Mutational analysis of a nanobody designed against nucleoside 2-deoxyribosyltransferase

The target was nucleoside 2-deoxyribosyltransferase from Candidatus Bathyarchaeota.

Target sequence: MVKVYIAGPLFTEGERWLLERVDEACRNLGLETYLPHRDTSPEMGVHKIYESHLKALKECEVLVAVLDGADVDSGTAFELGYFKALGKPVIGLRTDLRALHLPRHGETPEVNLMVRFSLDKYVKSLAELAEALK

Starting nanobody, numbered sequentially rather than by an antibody scheme: EVQLQASGGGLVQAGGSLRLSCAASGSIDRMLRMAWYRQSPGKERELVAKSQLFKTDYADSVKGRFTISNDAAKNTVDLQMNSLKPEDTAVYYCNALFALKGSPPGKTEDVWGQGTQVTVSS

In silico complex, binder last:
Amino acid sequence: MVKVYIAGPLFTEGERWLLERVDEACRNLGLETYLPHRDTSPEMGVHKIYESHLKALKECEVLVAVLDGADVDSGTAFELGYFKALGKPVIGLRTDLRALHLPRHGETPEVNLMVRFSLDKYVKSLAELAEALK
Amino acid sequence: EVQLQASGGGLVQAGGSLRLSCAASGSIDRMLRMAWYRQSPGKERELVAKSQLFKTDYADSVKGRFTISNDAAKNTVDLQMNSLKPEDTAVYYCNALFALKGSPPGKTEDVWGQGTQVTVSS
């Protein structure tokens, strides 16, 4: 059974909602998931939470990173980089439309170049994510 | 309006090799998944090879002999077929799912190429 690490910002209700939709999409396909705000709790304390995340990064076989925001969340970028160094596949999901006005004269990636070119798949909706995981 | 155009089919002797290629055209943003299927007379179309993010699925009858590959920059999907057998004789079809250019992101299109005949003689 493939287990998916779900990475992304969790600071707002919208951010948590989106990660929960990613979790649902994975589980609807029969995949197991690690969802940080479901699978840890504040009572653990910050060091135990970090240890839990790191263990999950080592155990999961695929990482799905939500890349929305003005820049990629630093925790998400760390987790993505760690996962890439382990040689495991990374999917990036970006639903954020704010970068639609990219320079018409230049070739600027929609997200930071280190993140963009670390992705094995780049998807822009939950529907595309589900198709990419099949 | 995305189209897949297959090439590389033909007649080959048993034990030989062929490389099928499928080139995509149209307003393509990203290729999400890809596969090759085949159909022999009187049989249903069957999956030959499917490339997924973390694994590649091959039909048992072609494992070790066929290799699926792609060039995402050129939107091509290839199938390298080695050690061909008469049983591999079929019409081969490429299939891919594309995310199309557009705003908001991104309608998808599941596209089938026209078949290409592969005939393997004894």
């Amino acid at each position: 059974m493939v287990k998916v690490y779900i990475a992304g910002p969790l600071f707002t209700e919208g951010e948590r909602w989106l990660l929960e939709r990613v979790d649902e999409a994975c589980r609807n396909l029969g995949l197991e998931t690690y969802l940080p705000h479901r699978d840890t709790s504040p009572e653990m304390g910050v060091h135990k939470i970090y240890e839990s995340h790191l263990k999950a990064l080592k155990e999961c076989e695929v990482l799905v990173a939500v890349l929305d925001g003005a820049d990629v969340d630093s925790g998400t970028a760390f987790e993505l980089g760690y996962f890439k160094a382990l040689g495991k596949p990374v999917i990036g999901l970006r639903t954020d439309l704010r970068a639609l006005h990219l320079p018409r004269h230049g070739e600027t990636p929609e997200v930071n170049l280190m993140v963009r070119f670390s992705l094995d798949k780049y998807v822009k909706s939950l529907a595309e994510l589900a198709e990419a995981l099949k | 309006e995305v189209q897949l155009q297959a090439s590389g089919g033909g007649l080959v002797q048993a034990g030989g090799s062929l490389r099928l290629s499928c080139a995509a055209s149209g307003s393509i943003d990203r290729m999400l998944r890809m596969a090759w299927y085949r159909q022999s007379p009187g049989k249903e179309r069957e999956l030959v090879a499917k490339s997924q993010l973390f694994k590649t699925d091959y039909a048992d009858s072609v494992k070790g002999r066929f290799t699926i590959s792609n060039d995402a920059a050129k939107n091509t999907v290839d199938l390298q077929m080695n050690s061909l057998k008469p049983e591999d004789t079929a019409v081969y079809y490429c299939n891919a799912l594309f995310a199309l250019k557009g705003s908001p992101p991104g309608k998808t299109e599941d596209v089938w190429g026209q078949g290409t005949q592969v005939t393997v003689s004894s």

All structures were computed, and the effects of mutations were inferred from the modelled interfaces rather than measured.

Step 1 combined M31E in CDR1 with L53F in CDR2. M31 had only grazed target K121, while L53 lay against target P89, I91, D120 and K121. Predicted affinity increased greatly, and the variant became the baseline. E31 formed a salt bridge and a backbone hydrogen bond with K121, and F53 additionally reached target V62 and L133. Charge pairing, fuller hydrophobic packing or both probably outweighed the losses, which included binder D29's salt bridge to target K124.

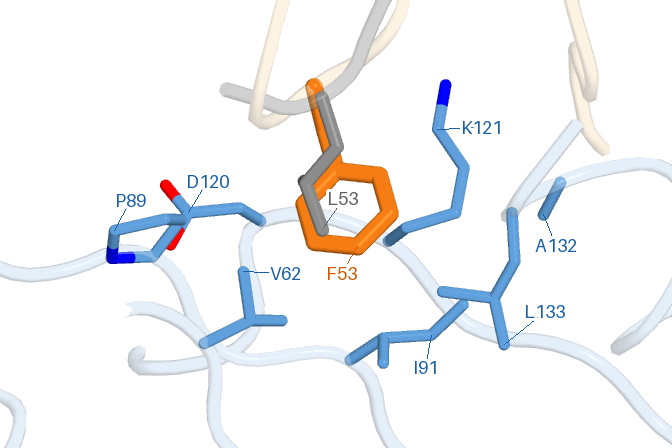
L53F beside target V62, P89, I91 and L133, with the old side chain gray, the new one orange and target residues blue. Here and below, any dashes link polar atoms that lie close in one sampled model; the discussion ignores those that don't recur across predictions.

Step 2 introduced L32I in CDR1 and T108S in CDR3, replacing residues that both rested on target E128. The pair was predicted to improve binding and was carried forward. S108 kept its contact, whereas I32 spread across E128, E131 and A132, suggesting that isoleucine's branching suited this target helix. Binder G106 lost a backbone hydrogen bond to E128.

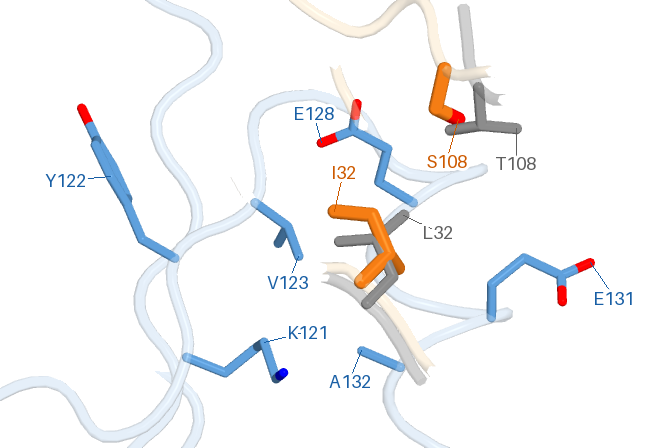
L32I and T108S with target E128, E131 and A132.

Step 3 tested R30N and I32Y in CDR1. R30 had formed a salt bridge with target E128, lain along Y122 and K124, and hydrogen-bonded to the Y122 backbone; I32 sat on the target helix. The variant underperformed substantially in silico and was discarded. Y32 preserved the helix contacts, but N30 retained only the hydrogen bond, and binder R33 lost its salt bridge to target E131. Short, neutral asparagine probably could not replace arginine's reach and charge.

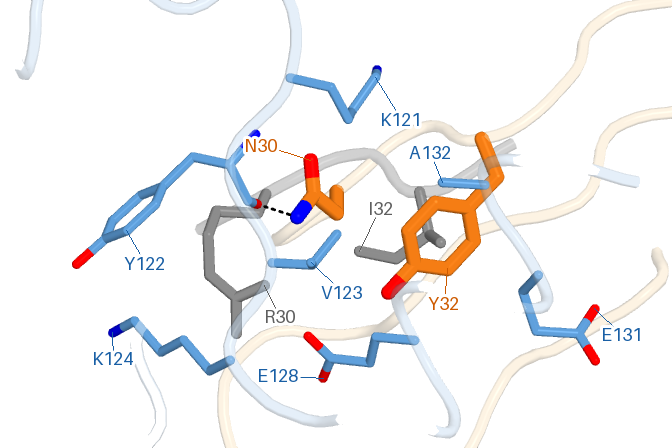
I32Y and R30N near target Y122, K124, E128 and E131.

Step 4 paired I32F with Q52E in CDR2. I32 contacted target E128, E131 and A132, and Q52 hydrogen-bonded to the backbone of target A132 and K134. Predicted affinity decreased sharply, leaving the baseline in place. The nanobody could not be positioned reliably, so no contacts explained the result. Phenylalanine may have been a poor fit, or glutamate may have lacked a hydrogen-bond donor that glutamine supplied.

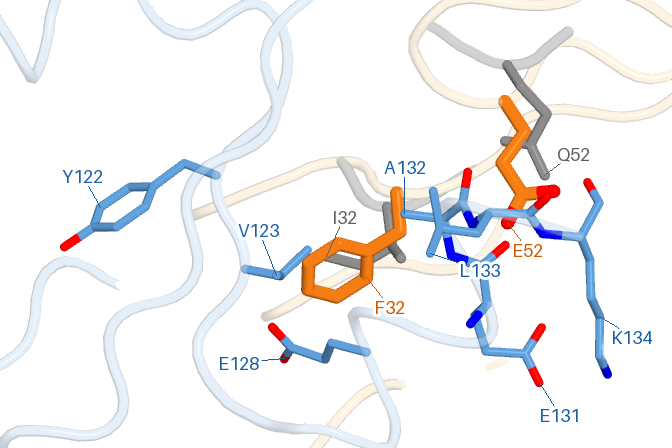
I32F and Q52E laid onto the earlier design's pose, with target E128, E131, A132 and K134.

In step 5, D57H in CDR2 accompanied L97I in CDR3. D57 had marginal contact with target K134, and binder L97 leaned on target E131. These mutations were predicted to impair binding severely and were dropped. The nanobody adopted a different pose, with I97 against target V2 and H57 lacking a consistent partner. The rearrangement obscured which mutation was responsible.

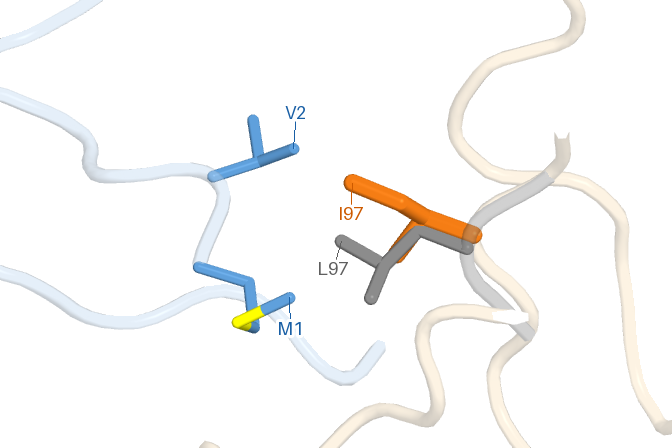
L97I near target M1 and V2, with the old binder laid onto the new pose.

Step 6 applied I32T and D57Y to the isoleucine on the target helix and the aspartate near target K134. The baseline outperformed this variant in silico by a wide margin and was retained. No dependable binding geometry emerged. Threonine is branched like isoleucine but smaller and more polar, so poorer packing was one possible cause.

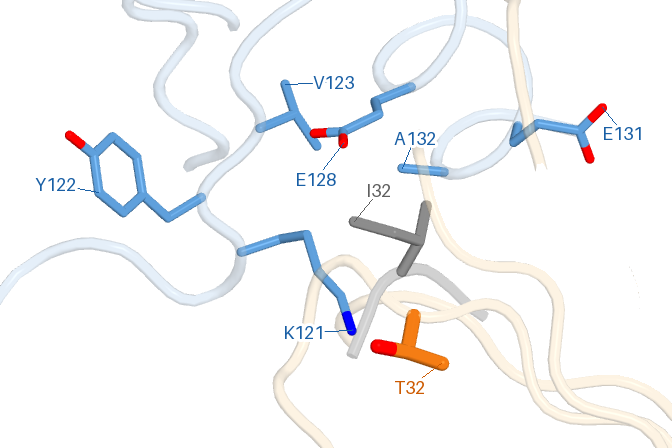
I32T superimposed on the earlier design's pose, beside target E128, E131 and A132.

Step 7 combined the reversion F53L with G106S in CDR3. F53 covered target V62, P89, V90, I91, D120, K121 and L133, while the G106 backbone hydrogen-bonded to target S125. Predicted affinity decreased, and neither mutation was kept. L53 no longer reached V62, V90 or L133, and S106 lost the hydrogen bond, merely brushing target K124 and E128. Together with step 1, this suggested that the hydrophobic patch preferred the larger aromatic side chain, although neither step isolated it.

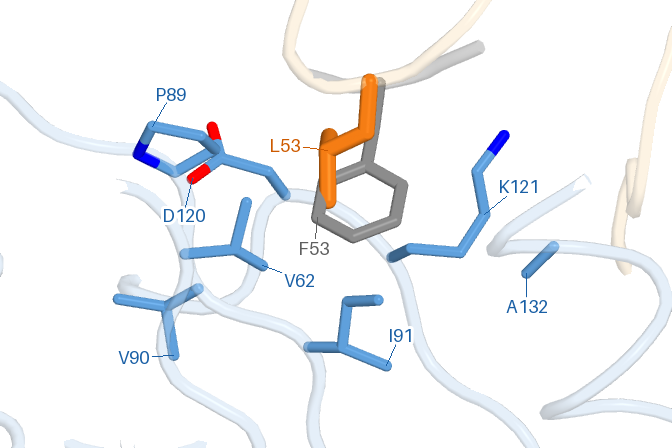
F53L among target V62, P89, V90 and I91.

Step 8 introduced R30E and Q52W. R30 had engaged target Y122, K124 and E128, and Q52 the backbone of target A132 and K134. The combination was predicted to diminish binding greatly and was rejected. E30 stayed on Y122 but paired with target K121, giving up K124 and E128. W52 lay against K134 and kept that hydrogen bond, but lost the one to A132. The new salt bridge apparently did not compensate, perhaps because a carboxylate near E128 was unfavorable.

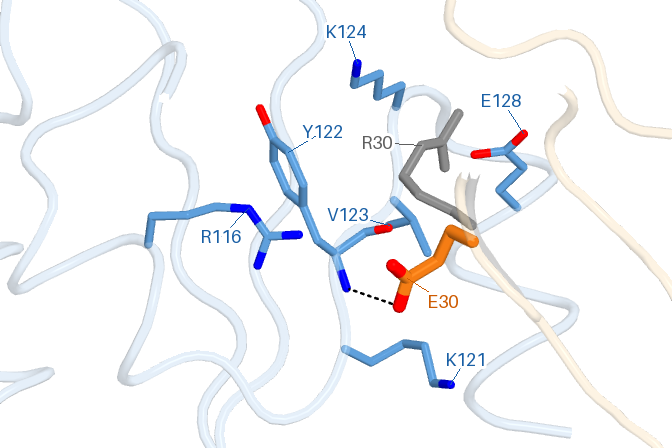
R30E with target K121, Y122, K124 and E128.

Step 9 tested R33N in CDR1 and P105A in CDR3. R33 had a salt bridge to target E131, and P105 rested against target L97. The variant outperformed the baseline in silico and replaced it. N33 hydrogen-bonded to the E131 backbone, A105 only skimmed target L97 and K124, and binder I32 gained a backbone hydrogen bond to target K121. The shorter residue at position 33 may have let CDR1 settle more favorably, though its effect was not separable from that of P105A.

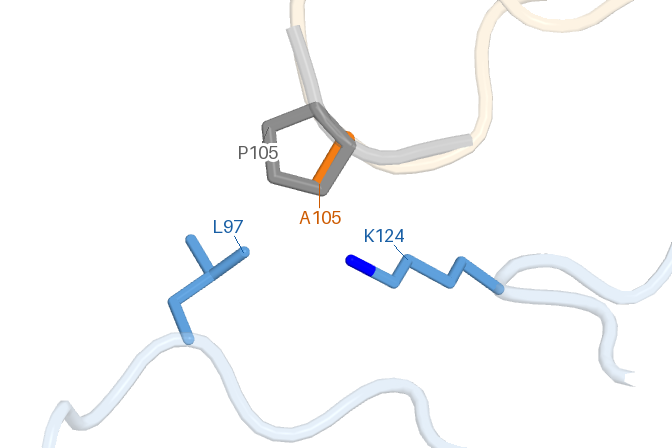
P105A beside target L97 and K124.

Step 10 made the CDR2 mutations F54Y and D57L. F54 nestled against target V2, V62, P89 and L133, while D57 scarcely reached target K134. Predicted affinity was essentially unchanged, and the baseline stood. Y54 preserved the ring's contacts and added a hydrogen bond to the L133 backbone, while L57 remained peripheral. The site therefore seemed to tolerate a hydroxyl group without obvious benefit.

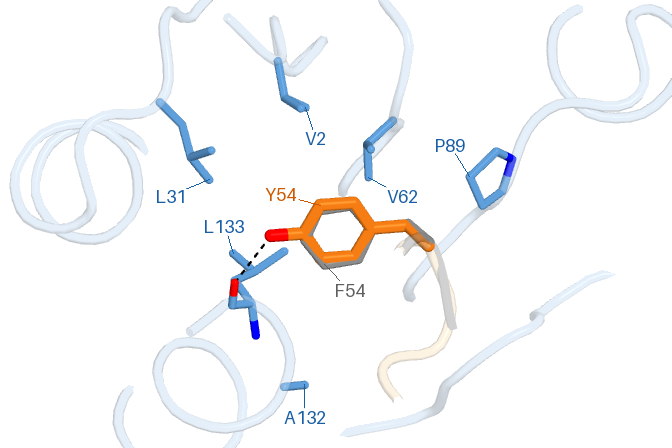
F54Y with target V2, V62, P89 and L133.

In step 11, F54L replaced the ring on that hydrophobic patch, and A105D replaced the alanine loosely adjoining target L97 and K124. A large decrease in predicted affinity followed, and both were discarded. L54 touched target L31, V62 and L133 but lost V2 and P89, while D105 made only glancing contacts. Binder I32 and N33 also disengaged from target E131. Removing the ring may have unsettled neighboring contacts, and the unpaired aspartate may have added a desolvation cost.

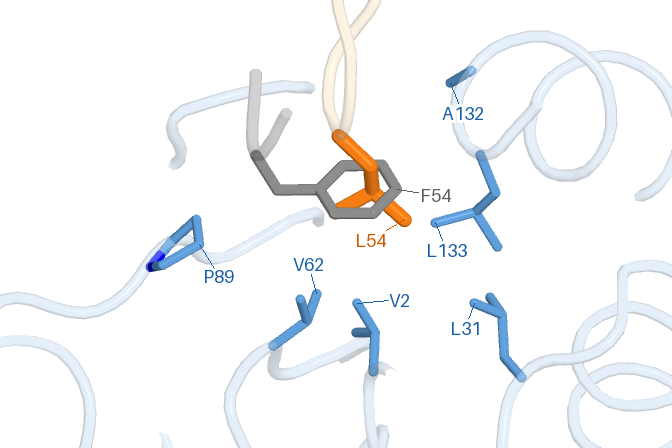
F54L among target V2, L31, V62, P89 and L133.

Step 12 paired R30P with K50S in CDR2. R30 spanned target Y122, K124 and E128, whereas K50 lay at the fringe of target E131 and K134. The variant underperformed markedly in silico and was not adopted. Its placement was too uncertain to assign contacts. Proline lacks both arginine's charge and a backbone NH, and could have distorted CDR1.

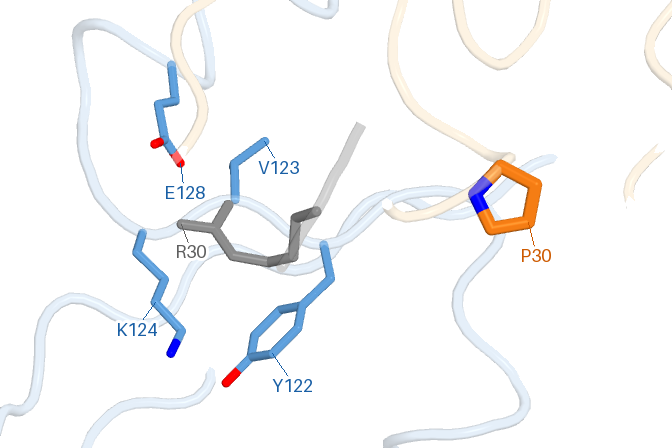
R30P laid onto the earlier design's pose, near target Y122, K124 and E128.

Step 13 introduced F53H and F54S at the adjacent rings that together covered target residues including V2, V62, P89, I91 and L133. This pair was predicted to impair binding severely, so both phenylalanines stayed. No trustworthy pose was obtained, but smaller, polar side chains would be expected to match this largely nonpolar surface poorly.

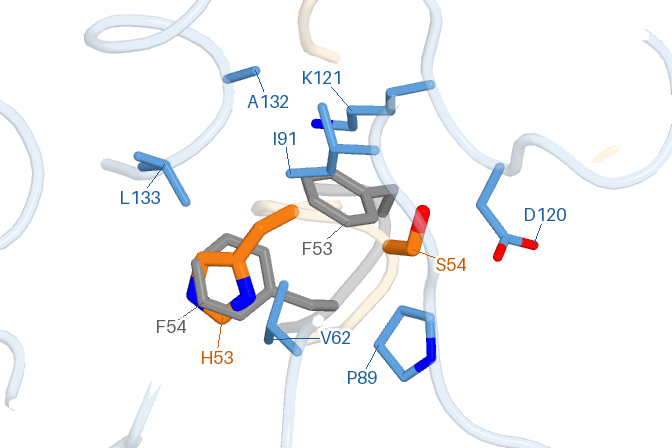
F53H and F54S with target V62, P89, I91 and L133.

Step 14 exchanged two CDR1 residues through R30N and N33R. R30 had contacted target Y122, K124 and E128, and N33 the backbone of target E131. Predicted affinity decreased steeply, and the exchange was dropped. The complex was too poorly defined to interpret. Arginine at position 33 had been compatible with earlier baselines, so losing R30 was the likelier main cause, consistent with step 3.

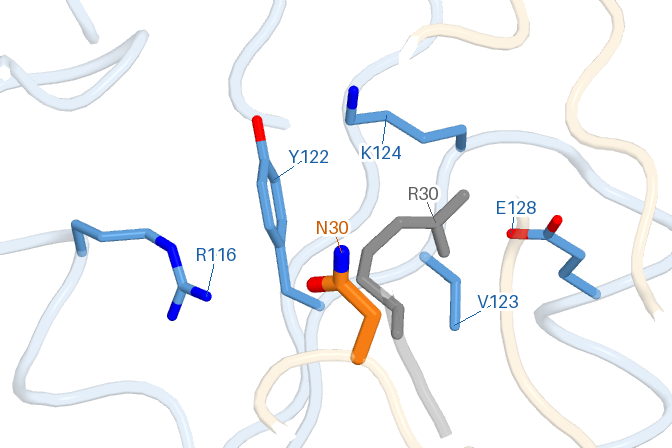
R30N near target Y122, K124 and E128.

Step 15 combined R30Y with F54Y, changing the arginine paired with target E128 and the ring on target V2, V62, P89 and L133. The mutations were predicted to diminish binding, and the baseline was kept. Y30 lay along target Y122, V123, K124 and E128, hydrogen-bonding to E128 and the K124 backbone, while Y54 behaved as in step 10. Binder I32, Q52 and G106 lost hydrogen bonds. The penalty was milder than in other variants lacking R30, possibly because tyrosine supplied comparable reach without the charge.

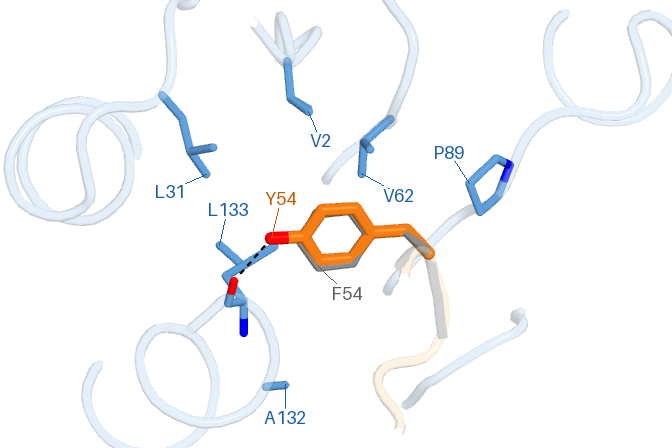
F54Y against target V2, V62, P89 and L133.

The best design was that of step 9, carrying M31E, L32I, R33N, L53F, P105A and T108S. It far outperformed the starting nanobody in silico, and its interface was predicted with confidence.

Final sequence: EVQLQASGGGLVQAGGSLRLSCAASGSIDREINMAWYRQSPGKERELVAKSQFFKTDYADSVKGRFTISNDAAKNTVDLQMNSLKPEDTAVYYCNALFALKGSPAGKSEDVWGQGTQVTVSS

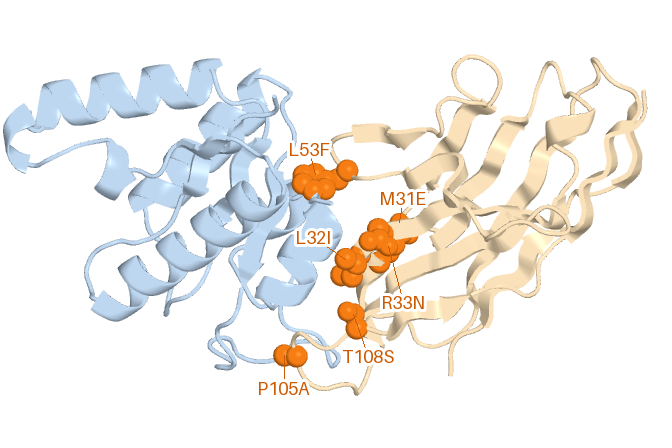
The whole final complex, with the target pale blue, the binder pale orange and side chains differing from the start as orange spheres.

Overall, the predictions favored an interface carried by CDR1 and CDR2. Binder positions 53 and 54 were best served by large hydrophobic aromatics covering the target patch around V62, P89 and L133. Position 30 favored arginine, which lay along target Y122 and paired with E128 despite the nearby positive charge of K124. Along the target's C-terminal helix, the preferred binder residues were isoleucine at 32 for packing, neutral amides at 33 and 52 for hydrogen bonds to the target backbone, and leucine at 97 against E131. The backbones of binder E31 and I32 held target K121, and that of binder G106 held target S125.

Because mutations came in pairs, these individual preferences remained inferences. The predictions argued most clearly against replacing R30 or placing aliphatic or small polar residues at 53 and 54, and more tentatively against aromatic or polar residues at 32 and acidic or bulky ones at 52.